Interviewer: The target is acyl carrier protein from Verrucomicrobiota.

Target sequence: MPDSRLPRLQRIFRDVLDEPSLQLAEDFSTAAHPEWDSVVMVQIVLAVEQEFGCELEMAQVAEIKSVADILRCLP

Starting nanobody, numbered sequentially like the target: QVQLVESGGGLVQPGRSLRLSCAASGYDISDAFMAWYRQAPGKQRELVASILNEGRTEYADSVKGRFTISRDNGKNTVYLQMNSLKPEDTAVYYCNVLFDDYWGQGTQVTVSS

Computed backbone of the complex, before any changes:
Amino acid sequence: MPDSRLPRLQRIFRDVLDEPSLQLAEDFSTAAHPEWDSVVMVQIVLAVEQEFGCELEMAQVAEIKSVADILRCLP
Amino acid sequence: QVQLVESGGGLVQPGRSLRLSCAASGYDISDAFMAWYRQAPGKQRELVASILNEGRTEYADSVKGRFTISRDNGKNTVYLQMNSLKPEDTAVYYCNVLFDDYWGQGTQVTVSS
Repeated sequence: MPDSRLPRLQRIFRDVLDEPSLQLAEDFSTAAHPEWDSVVMVQIVLAVEQEFGCELEMAQVAEIKSVADILRCLP
Repeated sequence: QVQLVESGGGLVQPGRSLRLSCAASGYDISDAFMAWYRQAPGKQRELVASILNEGRTEYADSVKGRFTISRDNGKNTVYLQMNSLKPEDTAVYYCNVLFDDYWGQGTQVTVSS
């Protein structure tokens, strides 16, 4: 099921990773993308919180392995 | 080369305290998501505490109110203050840069009378 929030996450990932042509999918994962490291994860989490007006629980953040995991954390 | 070195473990009686240290070299922890994990024999490694930049912290339910994670960026070091220790806290404790494959060798904590 396409998630309507995915384009907003794509903008965030493009900005943080400095990859303006990035095509984000729900299965985009930390395992397949070593550039999505600890520092990048912190930047993504903070940008997601600002974009969606929320505060993610750190126990959930610690378990993030893919964009699908981020979507599950959003309200 | 990235190194994380844990220290401060030992054998203590229930109800006592220990402070673990994790000194990092070759990696600047100030912008990273840092964590302490523990692993008891025959069990899965579990997240104990984590710290984001700016002092946001989270704890496993089993340690809330007893353990405190902190960071000294000037010393490139993360700490775990463990108060009111219980036999259930017996484990090897590991420092980790979350989302990266940087782990220390671990430090043994044994809580036993």

Designer: All structures and effects here are a model's predictions, plausible but unconfirmed by measurement.

Interviewer: The first round makes Val97Leu in the binder's CDR3, where valine grazes the target's Ser38. What happens?

Designer: It is predicted to impair binding. No reliable pose emerges, perhaps because leucine is too bulky here, so the starting design remains the current lead.

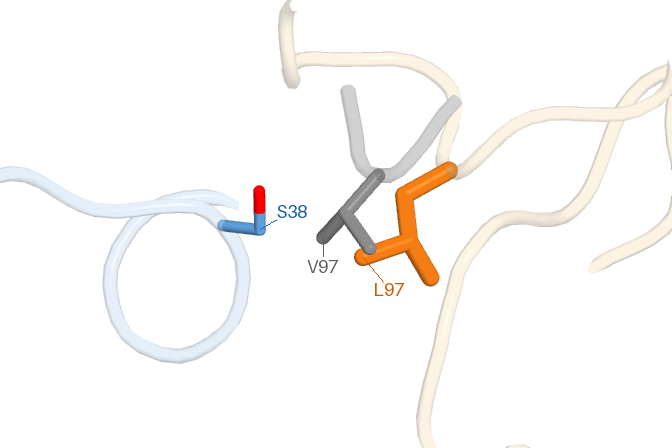
Val97Leu near Ser38, with the old side chain gray, the new one orange and target residues blue. Here and below, any dashes link polar atoms that lie close in one sampled model; the text goes by what most predictions agree on, which may be fewer bonds.

Interviewer: What about Asp31Tyr and Phe33Tyr in CDR1, with Arg56Pro in CDR2? On the target, the aspartate touches Val39, and the phenylalanine meets Met58 and Val61 while its backbone hydrogen-bonds to Ser38. The arginine contacts Glu49, Glu55 and Leu56.

Designer: Together they are predicted to impair binding severely, leaving no dependable pose. Proline cannot replace arginine's salt bridge to Glu49, but any of the substitutions could contribute.

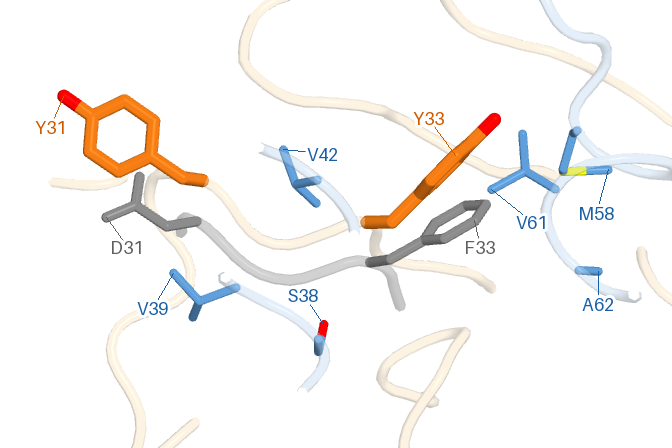
Phe33Tyr and Asp31Tyr with the target's Ser38, Val39, Met58 and Val61.

Interviewer: Next, Val97Phe joins Asp100Asn in CDR3. The aspartate hydrogen-bonds to the target's Ser38 backbone and sits near its Asp37.

Designer: Predicted binding is badly impaired, and the pose becomes uncertain. Removing a like charge seems reasonable and the ring may crowd the loop, but their effects cannot be separated.

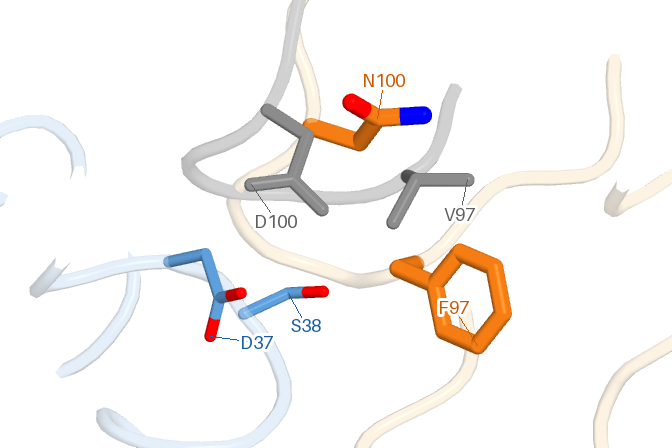
Asp100Asn and Val97Phe beside the target's Asp37 and Ser38.

Interviewer: And Asn53Thr in CDR2, where asparagine skims the target's Val42?

Designer: That is predicted to improve binding and becomes the current lead. Threonine rests against the target's Leu46, its methyl group probably suiting that nonpolar helix face. The binder's Phe33 also reaches the target's Ala62.

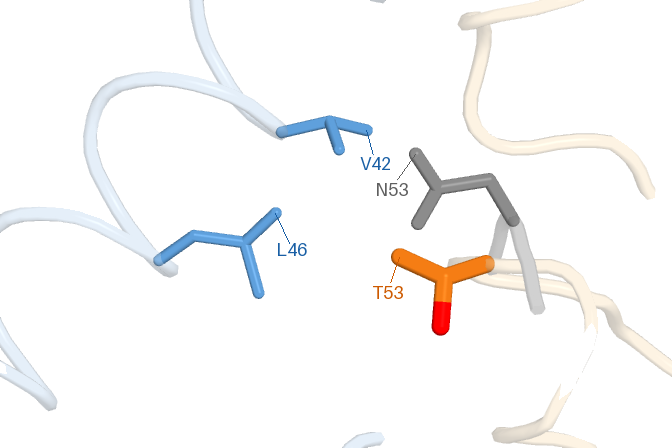
Asn53Thr with the target's Val42 and Leu46.

Interviewer: Now Phe33Leu with Asp100Asn. The ring covers the target's Met58, Val61 and Ala62, and the aspartate still bonds to Ser38.

Designer: The pair is predicted to impair binding greatly. Both positions keep their Ser38 hydrogen bonds, but leucine loses the ring's packing, which may leave that patch underfilled in this design.

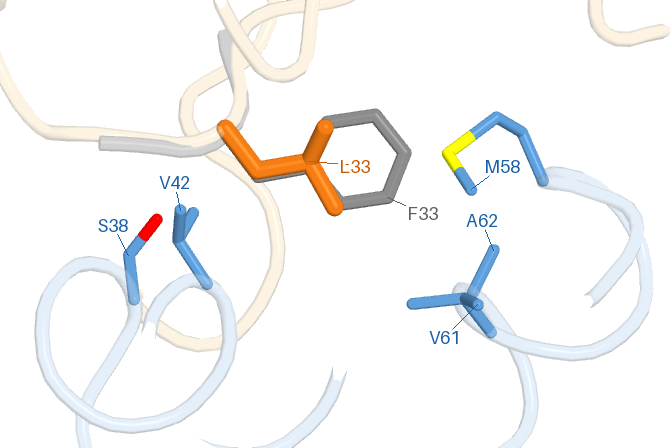
Phe33Leu with the target's Ser38, Met58, Val61 and Ala62.

Interviewer: Suppose Asp100Asn comes with Phe99Val instead. That CDR3 ring lies against the target's Ser38, Met41, Val61 and Ala62.

Designer: Predicted binding improves, and both are carried forward. On the target, valine contacts Thr30, Asp37, Ser38 and Met41, while asparagine settles against Asp37 and keeps its Ser38 bond. The binder's Tyr27 gains a hydrogen bond to Asp37, though its Arg56 loses a salt bridge to Glu55. A smaller, less acidic CDR3 may fit better, but the credit belongs to the pair.

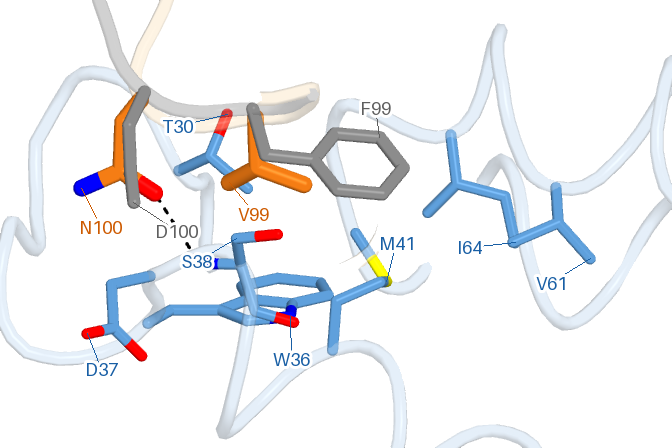
Phe99Val and Asp100Asn with the target's Thr30, Asp37, Ser38 and Met41.

Interviewer: How about Asp31Phe and Phe33Tyr? The old side chains touch the target's Val39 and its Val61 and Ala62, respectively.

Designer: They are predicted to impair binding. Phe31 makes only glancing contact, while Tyr33 adds hydrogen bonds to the target's backbone at Met58 and Ala62. Those gains leave the result unexplained, although burying a hydroxyl has a cost.

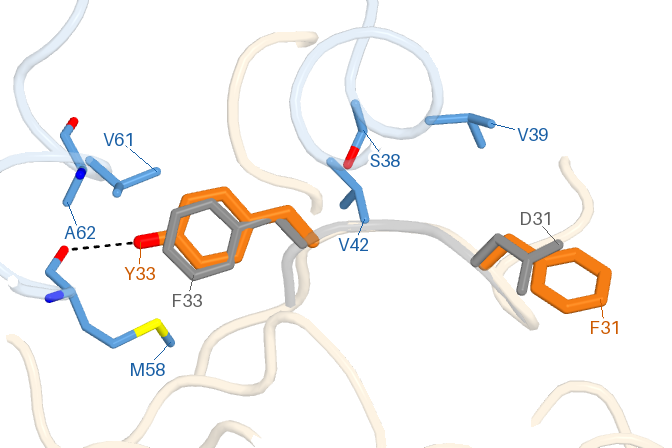
Phe33Tyr and Asp31Phe with the target's Val39, Met58, Val61 and Ala62.

Interviewer: And Phe33Met alone, replacing that same ring on the target's Val61 and Ala62?

Designer: Binding is predicted to be impaired. Methionine keeps the Ser38 bond and touches Met58 and Val61, but not Ala62. The binder's Glu58 gains a hydrogen bond to the target's Met58 backbone, while its Arg56 stops packing against Glu55. A flexible chain may fill this spot less well.

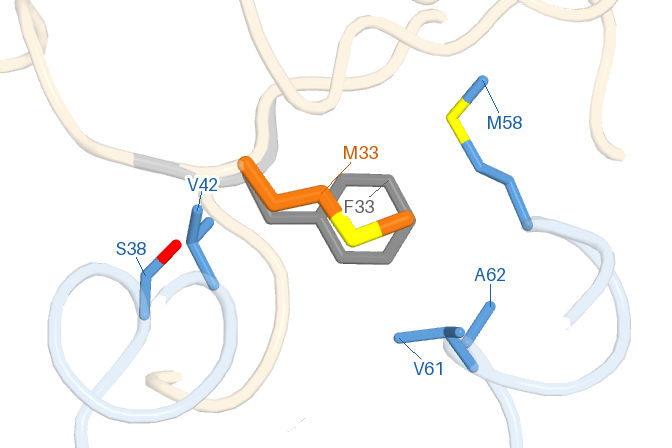
Phe33Met with the target's Ser38, Met58, Val61 and Ala62.

Interviewer: In CDR2, Ser50 only brushes the target's Met58. What does Ser50Asp do?

Designer: It is predicted to impair binding sharply, with no trustworthy pose. A charge is probably costly to bury beside methionine.

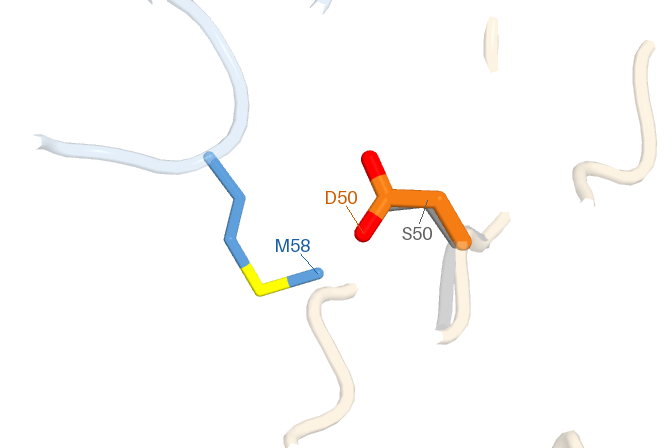
Ser50Asp, overlaid on the earlier design's pose, near the target's Met58.

Interviewer: And Ser50Met, at that same light contact?

Designer: This substitution is predicted to improve binding and joins the current lead. Methionine packs against the target's Met58, probably filling nonpolar space that serine leaves open.

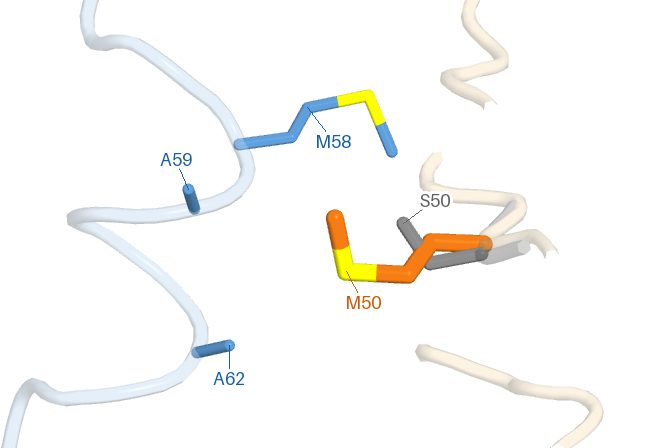
Ser50Met with the target's Met58, Ala59 and Ala62.

Interviewer: Then come Asp31Gly, Phe33Leu and Leu52Ile. On the target, the aspartate now skims Val39 and Val42, the ring covers Met58, Val61 and Ala62, and CDR2's leucine touches Val42 and Met58.

Designer: The combination is predicted to improve binding, so all three stay. Gly31 and Ile52 touch only lightly, while Leu33 meets the target's Met41, Val42 and Val61. The binder's Met50 extends to Val61 and Ala62, and its framework Leu47 reaches Met58, though Tyr27 and Asn100 lose contacts with the target's Asp37. Met50 may be covering space the ring vacates, which could explain why leucine fares differently here, but no substitution is isolated.

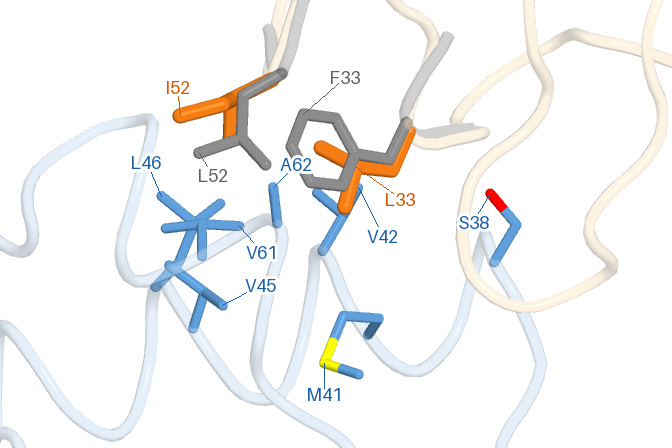
Phe33Leu and Leu52Ile with the target's Met41, Val42, Leu46 and Val61.

Interviewer: What of Tyr27Asp in CDR1, where tyrosine now grazes the target's Ser38 and Val39?

Designer: The prediction is impaired binding. Aspartate makes no lasting contact, and its charge may be unwelcome near the target's Asp37.

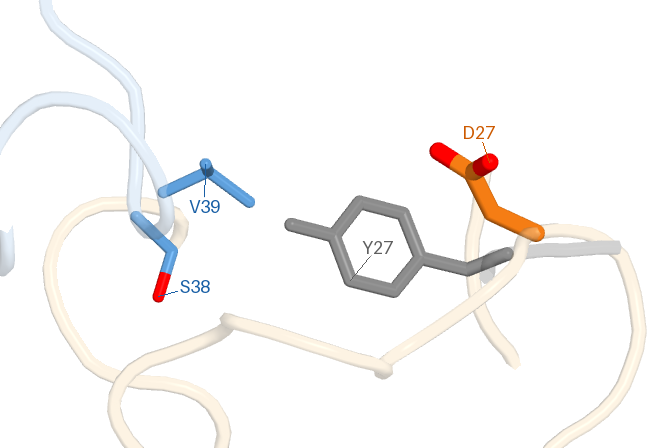
Tyr27Asp with the target's Ser38 and Val39.

Interviewer: And Val97Phe by itself, with valine still just brushing the target's Ser38?

Designer: It is predicted to impair binding. Phe97 packs against Ser38 and bonds to it through its backbone, and the binder's Tyr27 and Leu33 gain contacts. However, its Leu98 loses the Ser38 bond and its Arg56 loses hold of the target's Glu55. The larger residue seems to displace useful interactions.

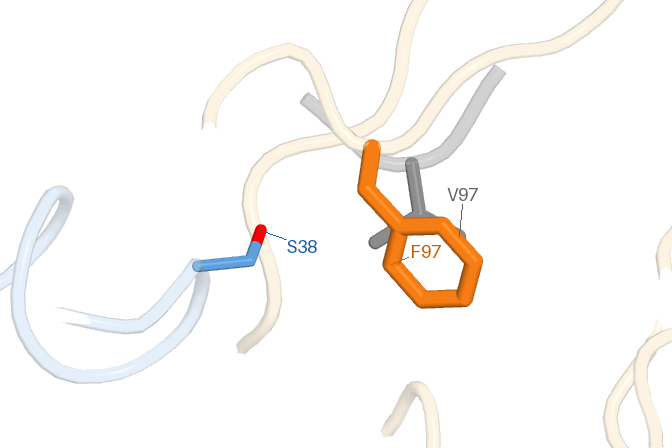
Val97Phe beside the target's Ser38.

Interviewer: Leu33Pro changes a residue that packs against the target's Met41, Val42 and Val61 and bonds to Ser38 through its backbone. The result?

Designer: Predicted binding is severely impaired, and no convincing pose remains. Proline lacks a backbone NH and constrains the chain, so it probably disrupts the Ser38 bond.

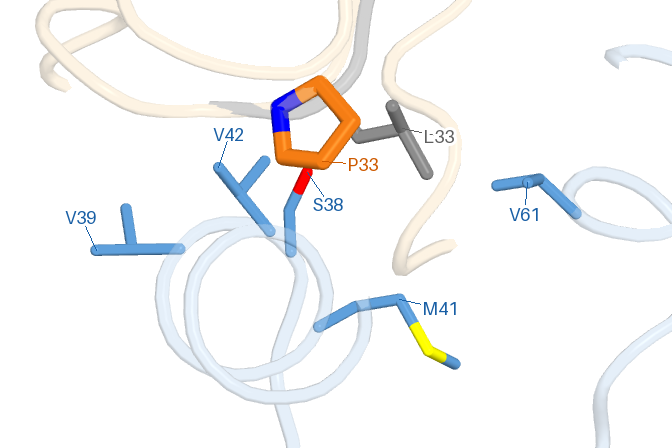
Leu33Pro, overlaid on the earlier design's pose, with the target's Ser38, Met41, Val42 and Val61.

Interviewer: What about Gly31Leu, Ala32Tyr and Arg56Glu? The small CDR1 residues skim the target's Ser38, Val39 and Val42, while arginine forms salt bridges with its Glu49 and Glu55.

Designer: These are predicted to impair binding heavily, with no reliable pose. Glutamate would face like charges, and added CDR1 bulk could clash. Either or both may be responsible.

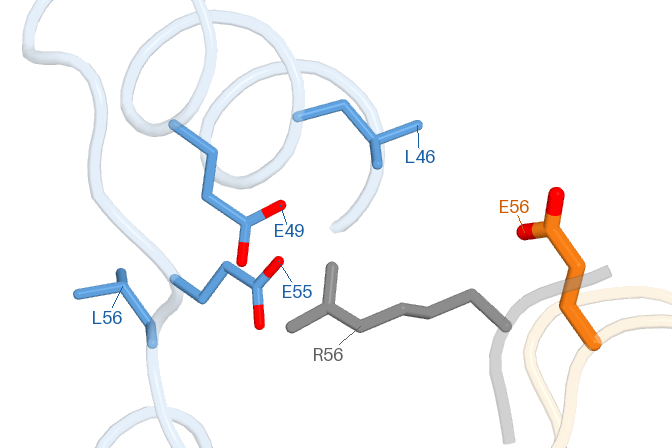
Arg56Glu with the target's Glu49, Glu55 and Leu56.

Interviewer: And Tyr59Phe in CDR2, at the edge of the target's Met58?

Designer: Predicted binding is essentially unchanged, so the current lead keeps tyrosine. Phenylalanine touches just as lightly, suggesting the hydroxyl contributes little.

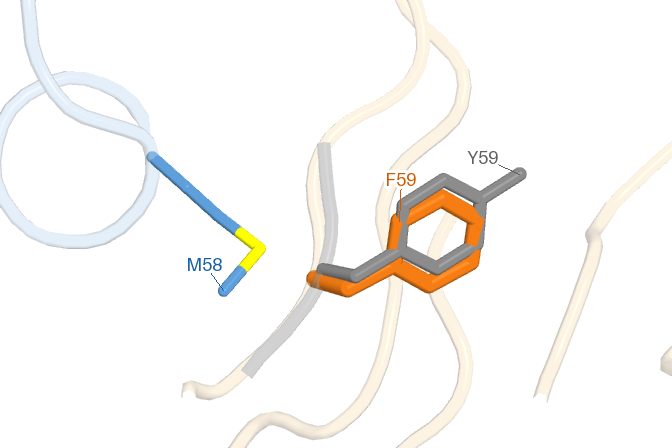
Tyr59Phe near the target's Met58.

Interviewer: How do Ile52Leu and Leu98Ala fare? The isoleucine skims the target's Val42 and Leu46, while CDR3's leucine packs against Ala62 and bonds to Ser38.

Designer: They are predicted to impair binding. Leu52 reaches the target's Val45, and Ala98 keeps its backbone bond but loses Ala62. The binder's Leu33 also leaves the target's Val61. Thinner nonpolar packing is a plausible cause, though neither substitution can be singled out.

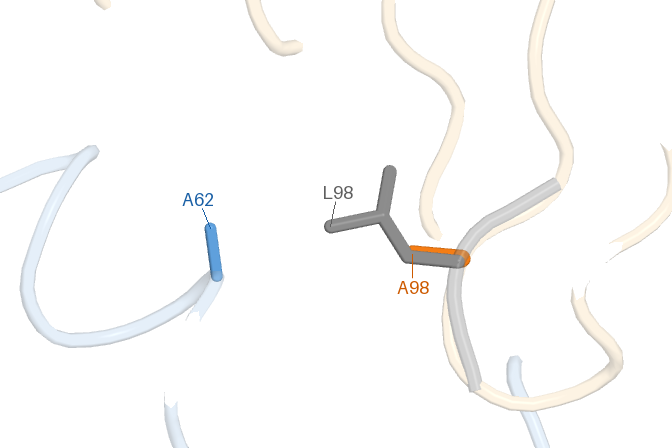
Leu98Ala near the target's Ala62.

Interviewer: Which design is best overall?

Designer: The one from round eleven, carrying Asp31Gly, Phe33Leu, Ser50Met, Leu52Ile, Asn53Thr, Phe99Val and Asp100Asn. It is predicted to bind far better than the start, with a confidently modelled interface.

Its sequence: QVQLVESGGGLVQPGRSLRLSCAASGYDISGALMAWYRQAPGKQRELVAMIITEGRTEYADSVKGRFTISRDNGKNTVYLQMNSLKPEDTAVYYCNVLVNDYWGQGTQVTVSS

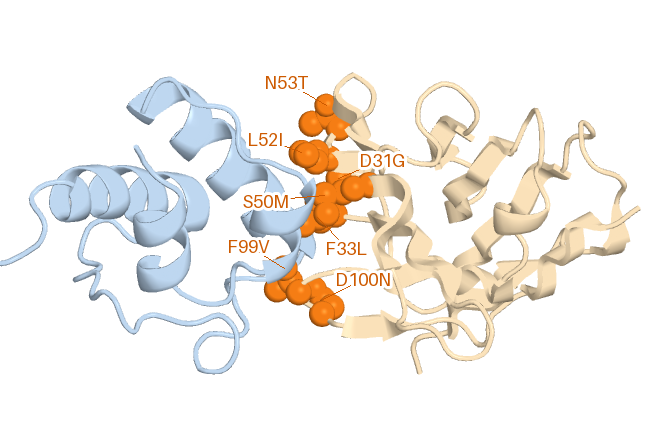
The final complex, target pale blue and binder pale orange, with side chains that differ from the start as orange spheres.

Interviewer: So what does this target want from a binder?

Designer: The predictions favor hydrogen bonds to the target's Ser38 from the backbones of binder residues 33 and 98 and from Asn100. They favor nonpolar cover for the target's Met41, Val42, Met58, Val61 and Ala62, shared among the binder's Leu33, Leu47, Met50 and Leu98, with Thr53 facing the target's Leu46. The binder's Arg56 supplies positive charge for the target's Glu49 and Glu55, while Val99 with neutral Asn100 suits the region around its Asp37.

They disfavor aspartate at binder positions 27 and 50, proline at 33 and enlarging Val97. Bulk at 31 and replacing Arg56 also fare poorly, though only seen in combinations. Extra contacts alone do not ensure better predicted binding, and the best side chain at 33 appears to depend on its neighbors.